Reading a nanobody interface, mutation by mutation

The target is a nucleotide-binding protein from Sphingomonas, or possibly one domain of it: MPTFVVDANVMVSAMLGRSLPLLLDIALESVLLTPMPMIFEAKHAIAQRRGADAAARVDGLLELIAPVQPFAFVHCEAEARARLEAGGQSDWPVLATALAFDAEIWSRDVDFFGIGVAVWTTRNISRAIPVRTNRNHGATDG

The starting binder is a 114-residue nanobody: QVQLVESGGGLVQVGGSLRLSCVVSGSVSDMRVMGWYRQAPGKRREMVADINKEGDTVYAGSVKGRFTISRDNAKKTSYLQMNNVKPEDTGVYYCRLRADESYWGQGTQVTVSS

Modelled complex:
């Protein structure tokens, strides 16, 4: 059962685009985390496009995506920033959370190259899921 | 050989409390993340809580404020304190260790009755 840190752009795409069914399917087979700053970023982006009522629907995703408080990842800030390029520094909470909880990253952004953590896009995230059974997964989890 | 042994499961009334324990035995090099997961009949296994070596925690939204994960690194043990339990907390609770590999316990049944 893999663990993914979800970037703000994945949540925005689920709420405004067509990727909500995929997010629901991935959540069934994985642990989804997101740092609290990414929730606020997603709500802000949605509010600008669709208004406050639409932004509030992000809270429904938090039944599937566990929010991570800043206290739980800020100790990884220096390591995260050291691995990120100058143009990707705003993404440090996502990488810091992944380092803190031994997780991979789910993002639509490609600026995570060479950071030493596996990164999945919405297009390929299904390949990160082990072979499924029709019901319960056994003790096997890669 | 690494083994994870859960204990403390059983029957508990709605609103009650229960404490689960998981002891890791055997040789393991780096206990990076310990966690508790649960599976209700006909549902998928879901994360309840994870805790890293530094003691940082993350919780599923459905249990936040009611459940507390902790670990004792010297005893190679994790604990799940379950307070104010609800019928939807019924299921098999699995201990998980993420180290050199991902290890699972055999599970302990928790049944919440009204």
């Amino acid at each position: 059962m893999p663990t993914f840190v979800v970037d703000a752009n994945v949540m925005v795409s689920a709420m405004l685009g067509r990727s909500l069914p995929l997010l629901l399917d991935i959540a069934l087979e994985s642990v989804l985390l997101t740092p609290m700053p990414m929730i606020f970023e997603a709500k802000h982006a949605i509010a600008q496009r669709r208004g406050a009522d639409a932004a509030a629907r992000v809270d429904g995703l938090l039944e599937l995506i566990a929010p991570v408080q800043p206290f739980a990842f800020v100790h990884c800030e220096a390591e995260a920033r050291a691995r990120l390029e100058a143009g990707g520094q705003s993404d440090w909470p996502v990488l810091a959370t992944a380092l803190a909880f031994d997780a991979e990253i789910w993002s639509r952004d490609v600026d995570f190259f060479g950071i030493g953590v596996a990164v999945w896009t919405t297009r390929n995230i299904s390949r990160a899921i082990p072979v499924r059974t029709n019901r319960n997964h056994g003790a096997t989890d890669g | 050989q690494v083994q994870l042994v859960e204990s403390g499961g059983g029957l508990v009334q709605v609103g009650g409390s229960l404490r689960l324990s998981c002891v890791v035995s055997g040789s393991v090099s780096d206990m990076r993340v310990m966690g508790w997961y649960r599976q209700a009949p006909g549902k998928r296994r879901e994360m309840v809580a994870d805790i890293n070596k530094e003691g940082d925690t993350v919780y599923a939204g459905s249990v936040k404020g009611r459940f507390t994960i902790s670990r004792d690194n010297a005893k190679k043990t994790s604990y799940l304190q379950m307070n104010n339990v609800k019928p939807e907390d019924t299921g098999v609770y699995y201990c998980r260790l993420r180290a050199d590999e991902s290890y699972w316990g055999q599970g302990t049944q928790v049944t919440v009755s009204s």

The target site combines helix residues, including L28, E29, F71, A72, H75 and F101, with strand residues such as T3, V31, L33 and V68 and the loop residues M1 and D102. The nanobody meets it with all three CDR loops and part of its framework.

Every structure and binding outcome here is a computer prediction, with no laboratory measurement behind it. Each trial mutates the parent, meaning the best nanobody so far. Numbering runs sequentially along each chain, without an antibody scheme.

What does S29T+E54K do? The nanobody's S29, in CDR1, has no stable contact, while its E54, in CDR2, only grazes target H75. The pair ranks better and becomes the parent. T29 stays off the target, but K54 rests against H75. Lysine's long, flexible chain may suit that ring, though the two mutations are not tested separately.

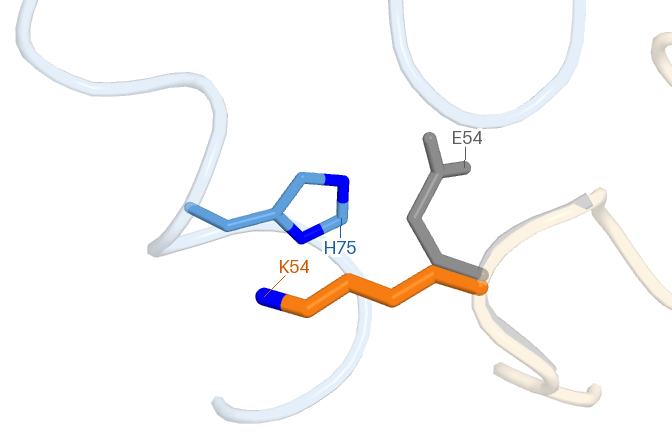
E54K beside target H75, with the old side chain gray, the new one orange and target residues blue. The close-ups each come from a single predicted structure, whose polar contacts are dashed; the text counts only contacts that most of the models share.

How does N52S+R98K fare? The nanobody's N52, in CDR2, hydrogen-bonds to the backbone of target A100, and its R98, in CDR3, to that of target F101. Predicted binding weakens sharply, and the parent stays. The variant has no reliable placement on the target. Both replacements look conservative, but serine is shorter than asparagine and lysine has fewer hydrogen-bond donors than arginine, so either could be responsible.

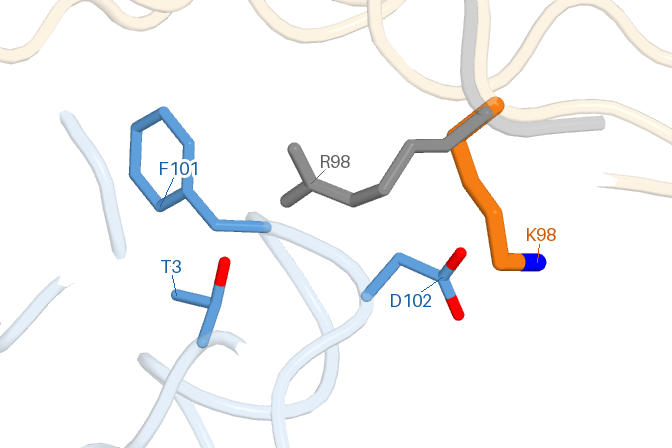
R98K overlaid on the parent's pose, near target T3, F101 and D102.

What happens with V33N+K54G? In CDR1, V33 lies against target F101, while the nanobody's K54 leans on target H75. This variant ranks far worse and is dropped. Its position on the target is uncertain. A polar amide may be a poor partner for the phenylalanine ring, but glycine also removes the side chain that met H75.

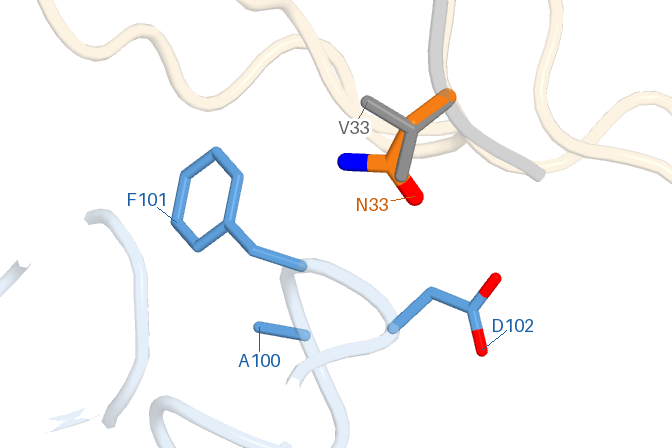
V33N overlaid on the parent's pose, near target A100, F101 and D102.

Does D100S+S102D make a difference? Both positions lie in the nanobody's CDR3, and neither holds a contact with the target. The pair is predicted to strengthen binding and is carried forward. The nanobody's new S100 remains free, and its D102 just brushes target M1. Moving a negative charge along the loop might help, but these contacts do little to explain the gain.

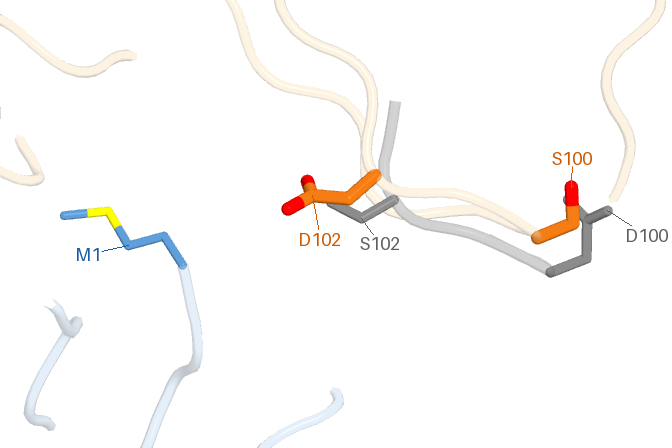
D100S+S102D, shown with target M1.

What about T57G? This CDR2 threonine lightly touches target A72 and F101. The mutation ranks better and joins the parent. G57 makes no lasting contact, but its neighbors rearrange. The nanobody's N52 moves its hydrogen bond from the backbone of target A100 to that of A72, and settles against target F101. Its D56 gives up a hydrogen bond to target H75 and gains contact with F71. Glycine's small size and backbone freedom probably let the loop seat differently.

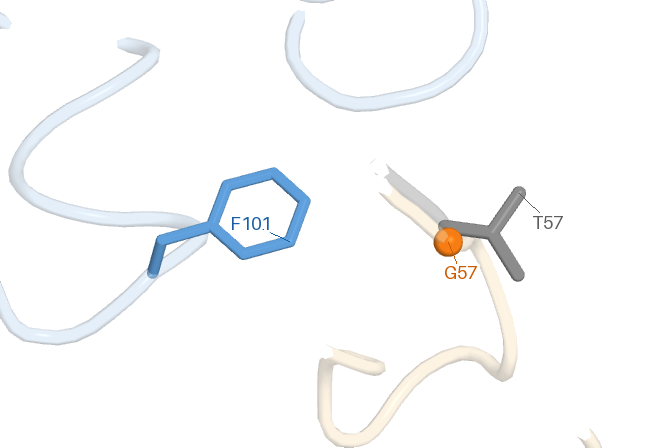
T57G, shown with target F101.

How does the parent respond to N52S+R98Y? The nanobody's N52 now engages target A72 and F101, while its R98 hydrogen-bonds to target T3 and the backbones of F101 and D102. The result ranks far worse, leaving the parent in place. No dependable pose emerges. Tyrosine is unlikely to reproduce arginine's several hydrogen bonds, yet N52S is again present and could account for the loss.

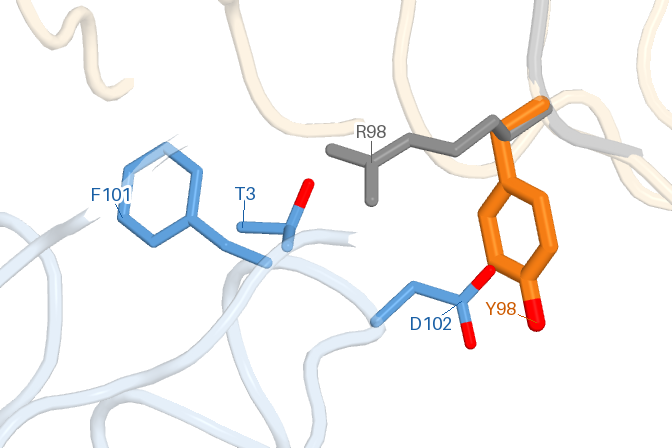
R98Y overlaid on the parent's pose, near target T3, F101 and D102.

What follows from K54G+R98S? The nanobody's K54 contacts target H75, and its R98 links target T3, F101 and D102. Binding is predicted to weaken greatly, so neither mutation is kept. G54 loses H75, S98 bonds only to target D102, and the nanobody's R96 loses its hydrogen bond to the backbone of target M1. Shortening both side chains seems to loosen two parts of the interface, in unknown proportions.

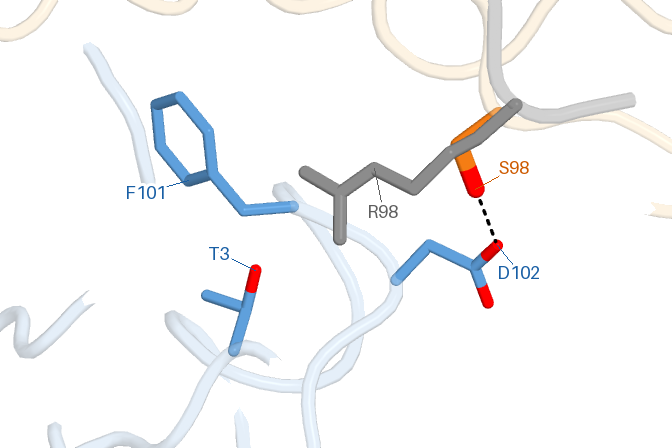
R98S, shown with target T3, F101 and D102.

Where does K54Q+D56F lead? These CDR2 residues face a target helix, with K54 on its H75 and D56 on its F71 and A72. The variant ranks much worse and is set aside. Q54 touches target F71 and H75, and F56 spreads over target V68, F71, A72 and F101. However, the nanobody shifts, and its V58 loses target V68. The bulky ring may displace the loop, although K54Q could contribute. Extra contacts need not mean a better fit.

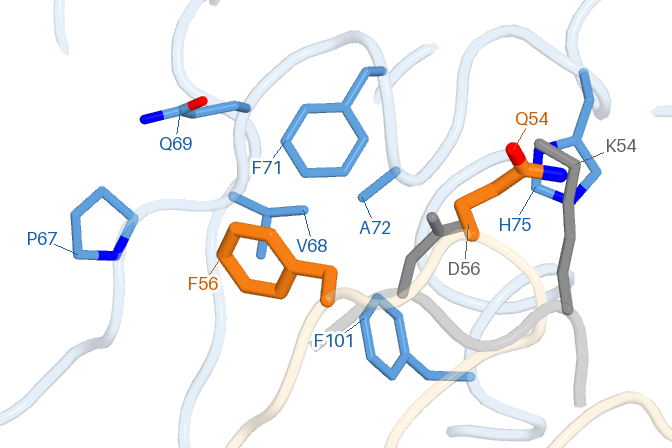
K54Q+D56F among target P67, V68, Q69, F71, A72, H75 and F101.

What is the effect of M34F? The nanobody's M34, in CDR1, has no regular contact with the target. The ranking is essentially unchanged, and the parent is retained. F34 also stays out of the interface, though the nanobody's R98 loses its bond to the backbone of target D102. This position usually points into a nanobody's core, which may explain the small effect.

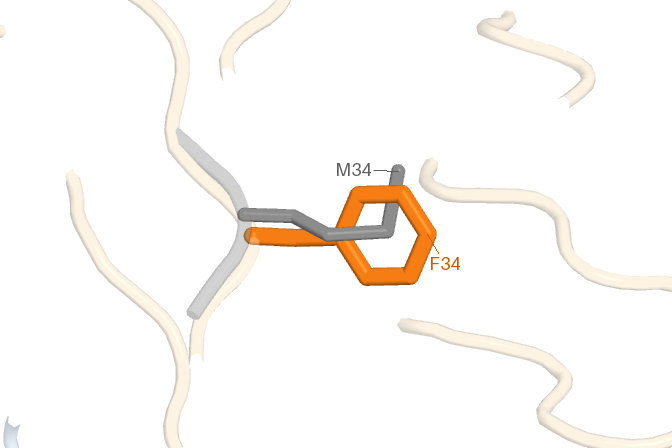
M34F, with no target residue close enough to draw.

What comes of V58F? This CDR2 valine sits in a hydrophobic patch formed by target L33, A66, V68 and F101. Predicted binding is far weaker, and valine stays. The nanobody adopts another pose, with F58 against target R83, G114, I115 and G116. The original patch probably lacks room for an aromatic ring here.

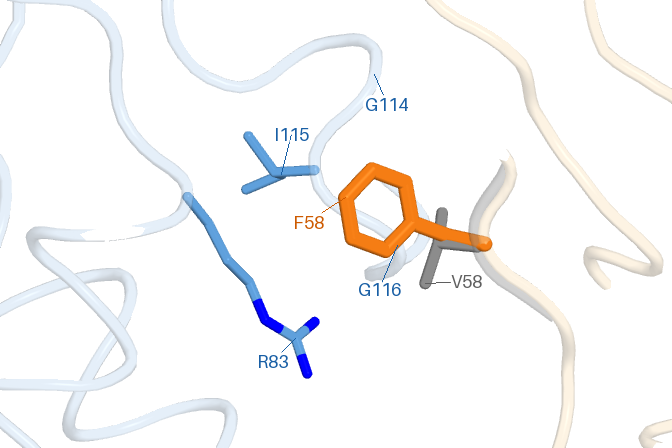
V58F near target R83, G114, I115 and G116, with the parent overlaid on the variant's pose.

And N52E+V58I? The nanobody's N52 bonds to the backbone of target A72, and both it and V58 touch target F101, with V58 also covering L33, A66 and V68. The pair ranks far worse and is discarded. It cannot be placed with confidence. Glutamate brings a charge and cannot donate a hydrogen bond as asparagine does, while isoleucine may crowd the patch. Their effects cannot be separated.

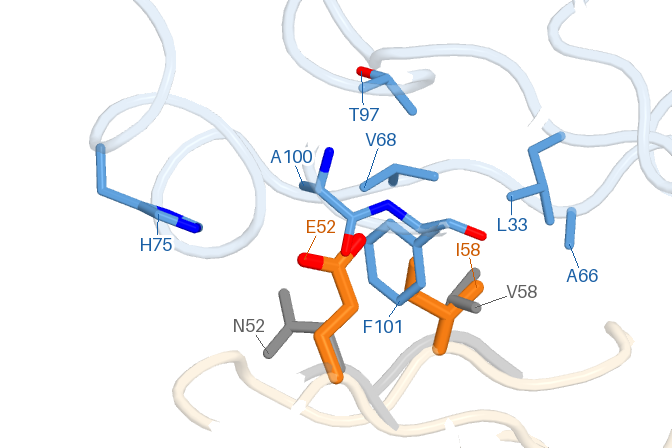
N52E+V58I overlaid on the parent's pose, near target L33, A66, V68, H75, T97, A100 and F101.

What does R96I change? In CDR3, R96 lies along target M1 and hydrogen-bonds to its backbone. This single mutation is predicted to weaken binding severely and is not adopted. No convincing pose remains. Isoleucine offers hydrophobic surface but lacks arginine's reach and polar tip, which likely hold the start of the target chain.

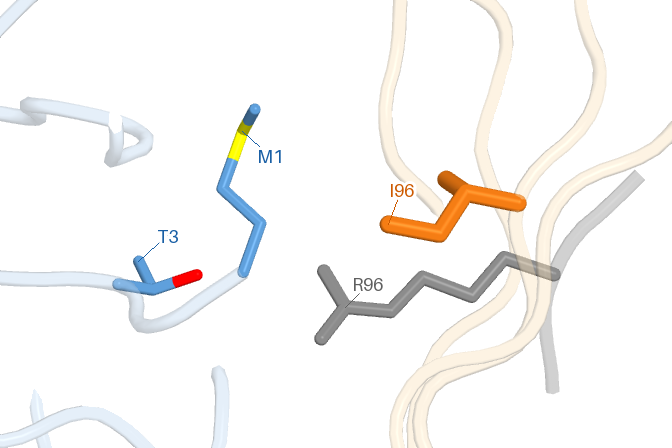
R96I, shown with target M1 and T3.

How about N52W? The nanobody's asparagine combines a hydrogen bond to the backbone of target A72 with contact on target F101. Tryptophan ranks far worse, so the parent stands. The binding arrangement becomes uncertain. Here position 52 is changed alone, and the result suggests a snug space suited to a small amide. That would also fit the serine and glutamate variants.

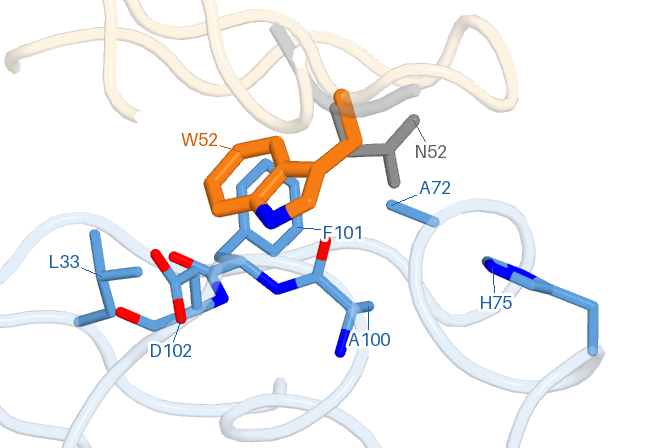
N52W overlaid on the parent's pose, near target L33, A72, H75, A100, F101 and D102.

What does D50L bring? In CDR2, D50 only skims target V31 and F101. Predicted binding stays about level, and the mutation is not carried forward. L50 nestles against target L33 and F101, and the nanobody's R98 gains a salt bridge with target D102. Meanwhile R98 loses target T3, and the nanobody's V58 loses target L33 and A66. The gains and losses appear to cancel.

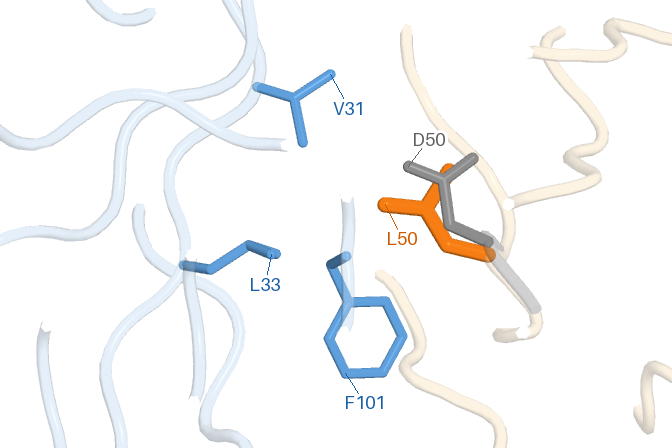
D50L, shown with target V31, L33 and F101.

How does R32V turn out? This CDR1 arginine rests on target D102 and forms a salt bridge with it. The variant ranks far worse and is rejected. The nanobody takes a different pose, with V32 against target P37 and E41. Valine cannot pair with an acid, so the salt bridge probably helps fix the original orientation.

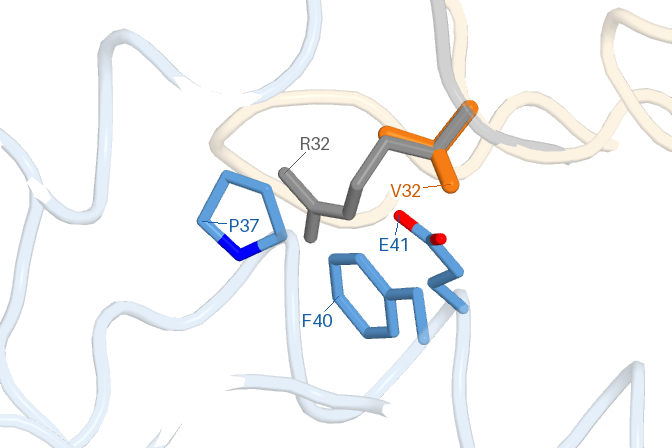
R32V near target P37, F40 and E41, with the parent overlaid on the variant's pose.

The best design overall carries S29T+E54K+T57G+D100S+S102D. It ranks far better than the start, and its interface is predicted with confidence.

Its sequence is: QVQLVESGGGLVQVGGSLRLSCVVSGSVTDMRVMGWYRQAPGKRREMVADINKKGDGVYAGSVKGRFTISRDNAKKTSYLQMNNVKPEDTGVYYCRLRASEDYWGQGTQVTVSS

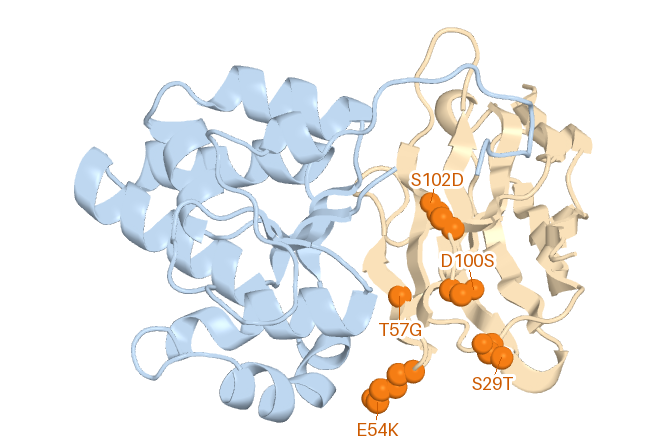
The final complex, with the target pale blue, the nanobody pale orange and side chains that differ from the start as orange spheres.

On this target, the predictions favor compact hydrophobic side chains surrounded by long polar ones. Single mutations give the clearest support to the nanobody's V58 on target L33, A66, V68 and F101, its N52 at target A72 and F101, its R32 at target D102 and its R96 at target M1, along with a flexible glycine at nanobody position 57. Paired mutations suggest, less firmly, keeping the nanobody's R98 for hydrogen bonds, V33 on target F101, K54 on target H75 and a small residue at 56.

The nanobody's framework adds Y37 and M47 on target V31 and a salt bridge from R44 to target E29. None is varied here, and R44 also lies near the like charges of target R132 and R135. Nanobody positions 34 and 50 accept the hydrophobic replacements tried, without gain. The predictions argue against large aromatic rings at nanobody positions 52 and 58, and against trading the arginines at 32 and 96 for short hydrophobic side chains.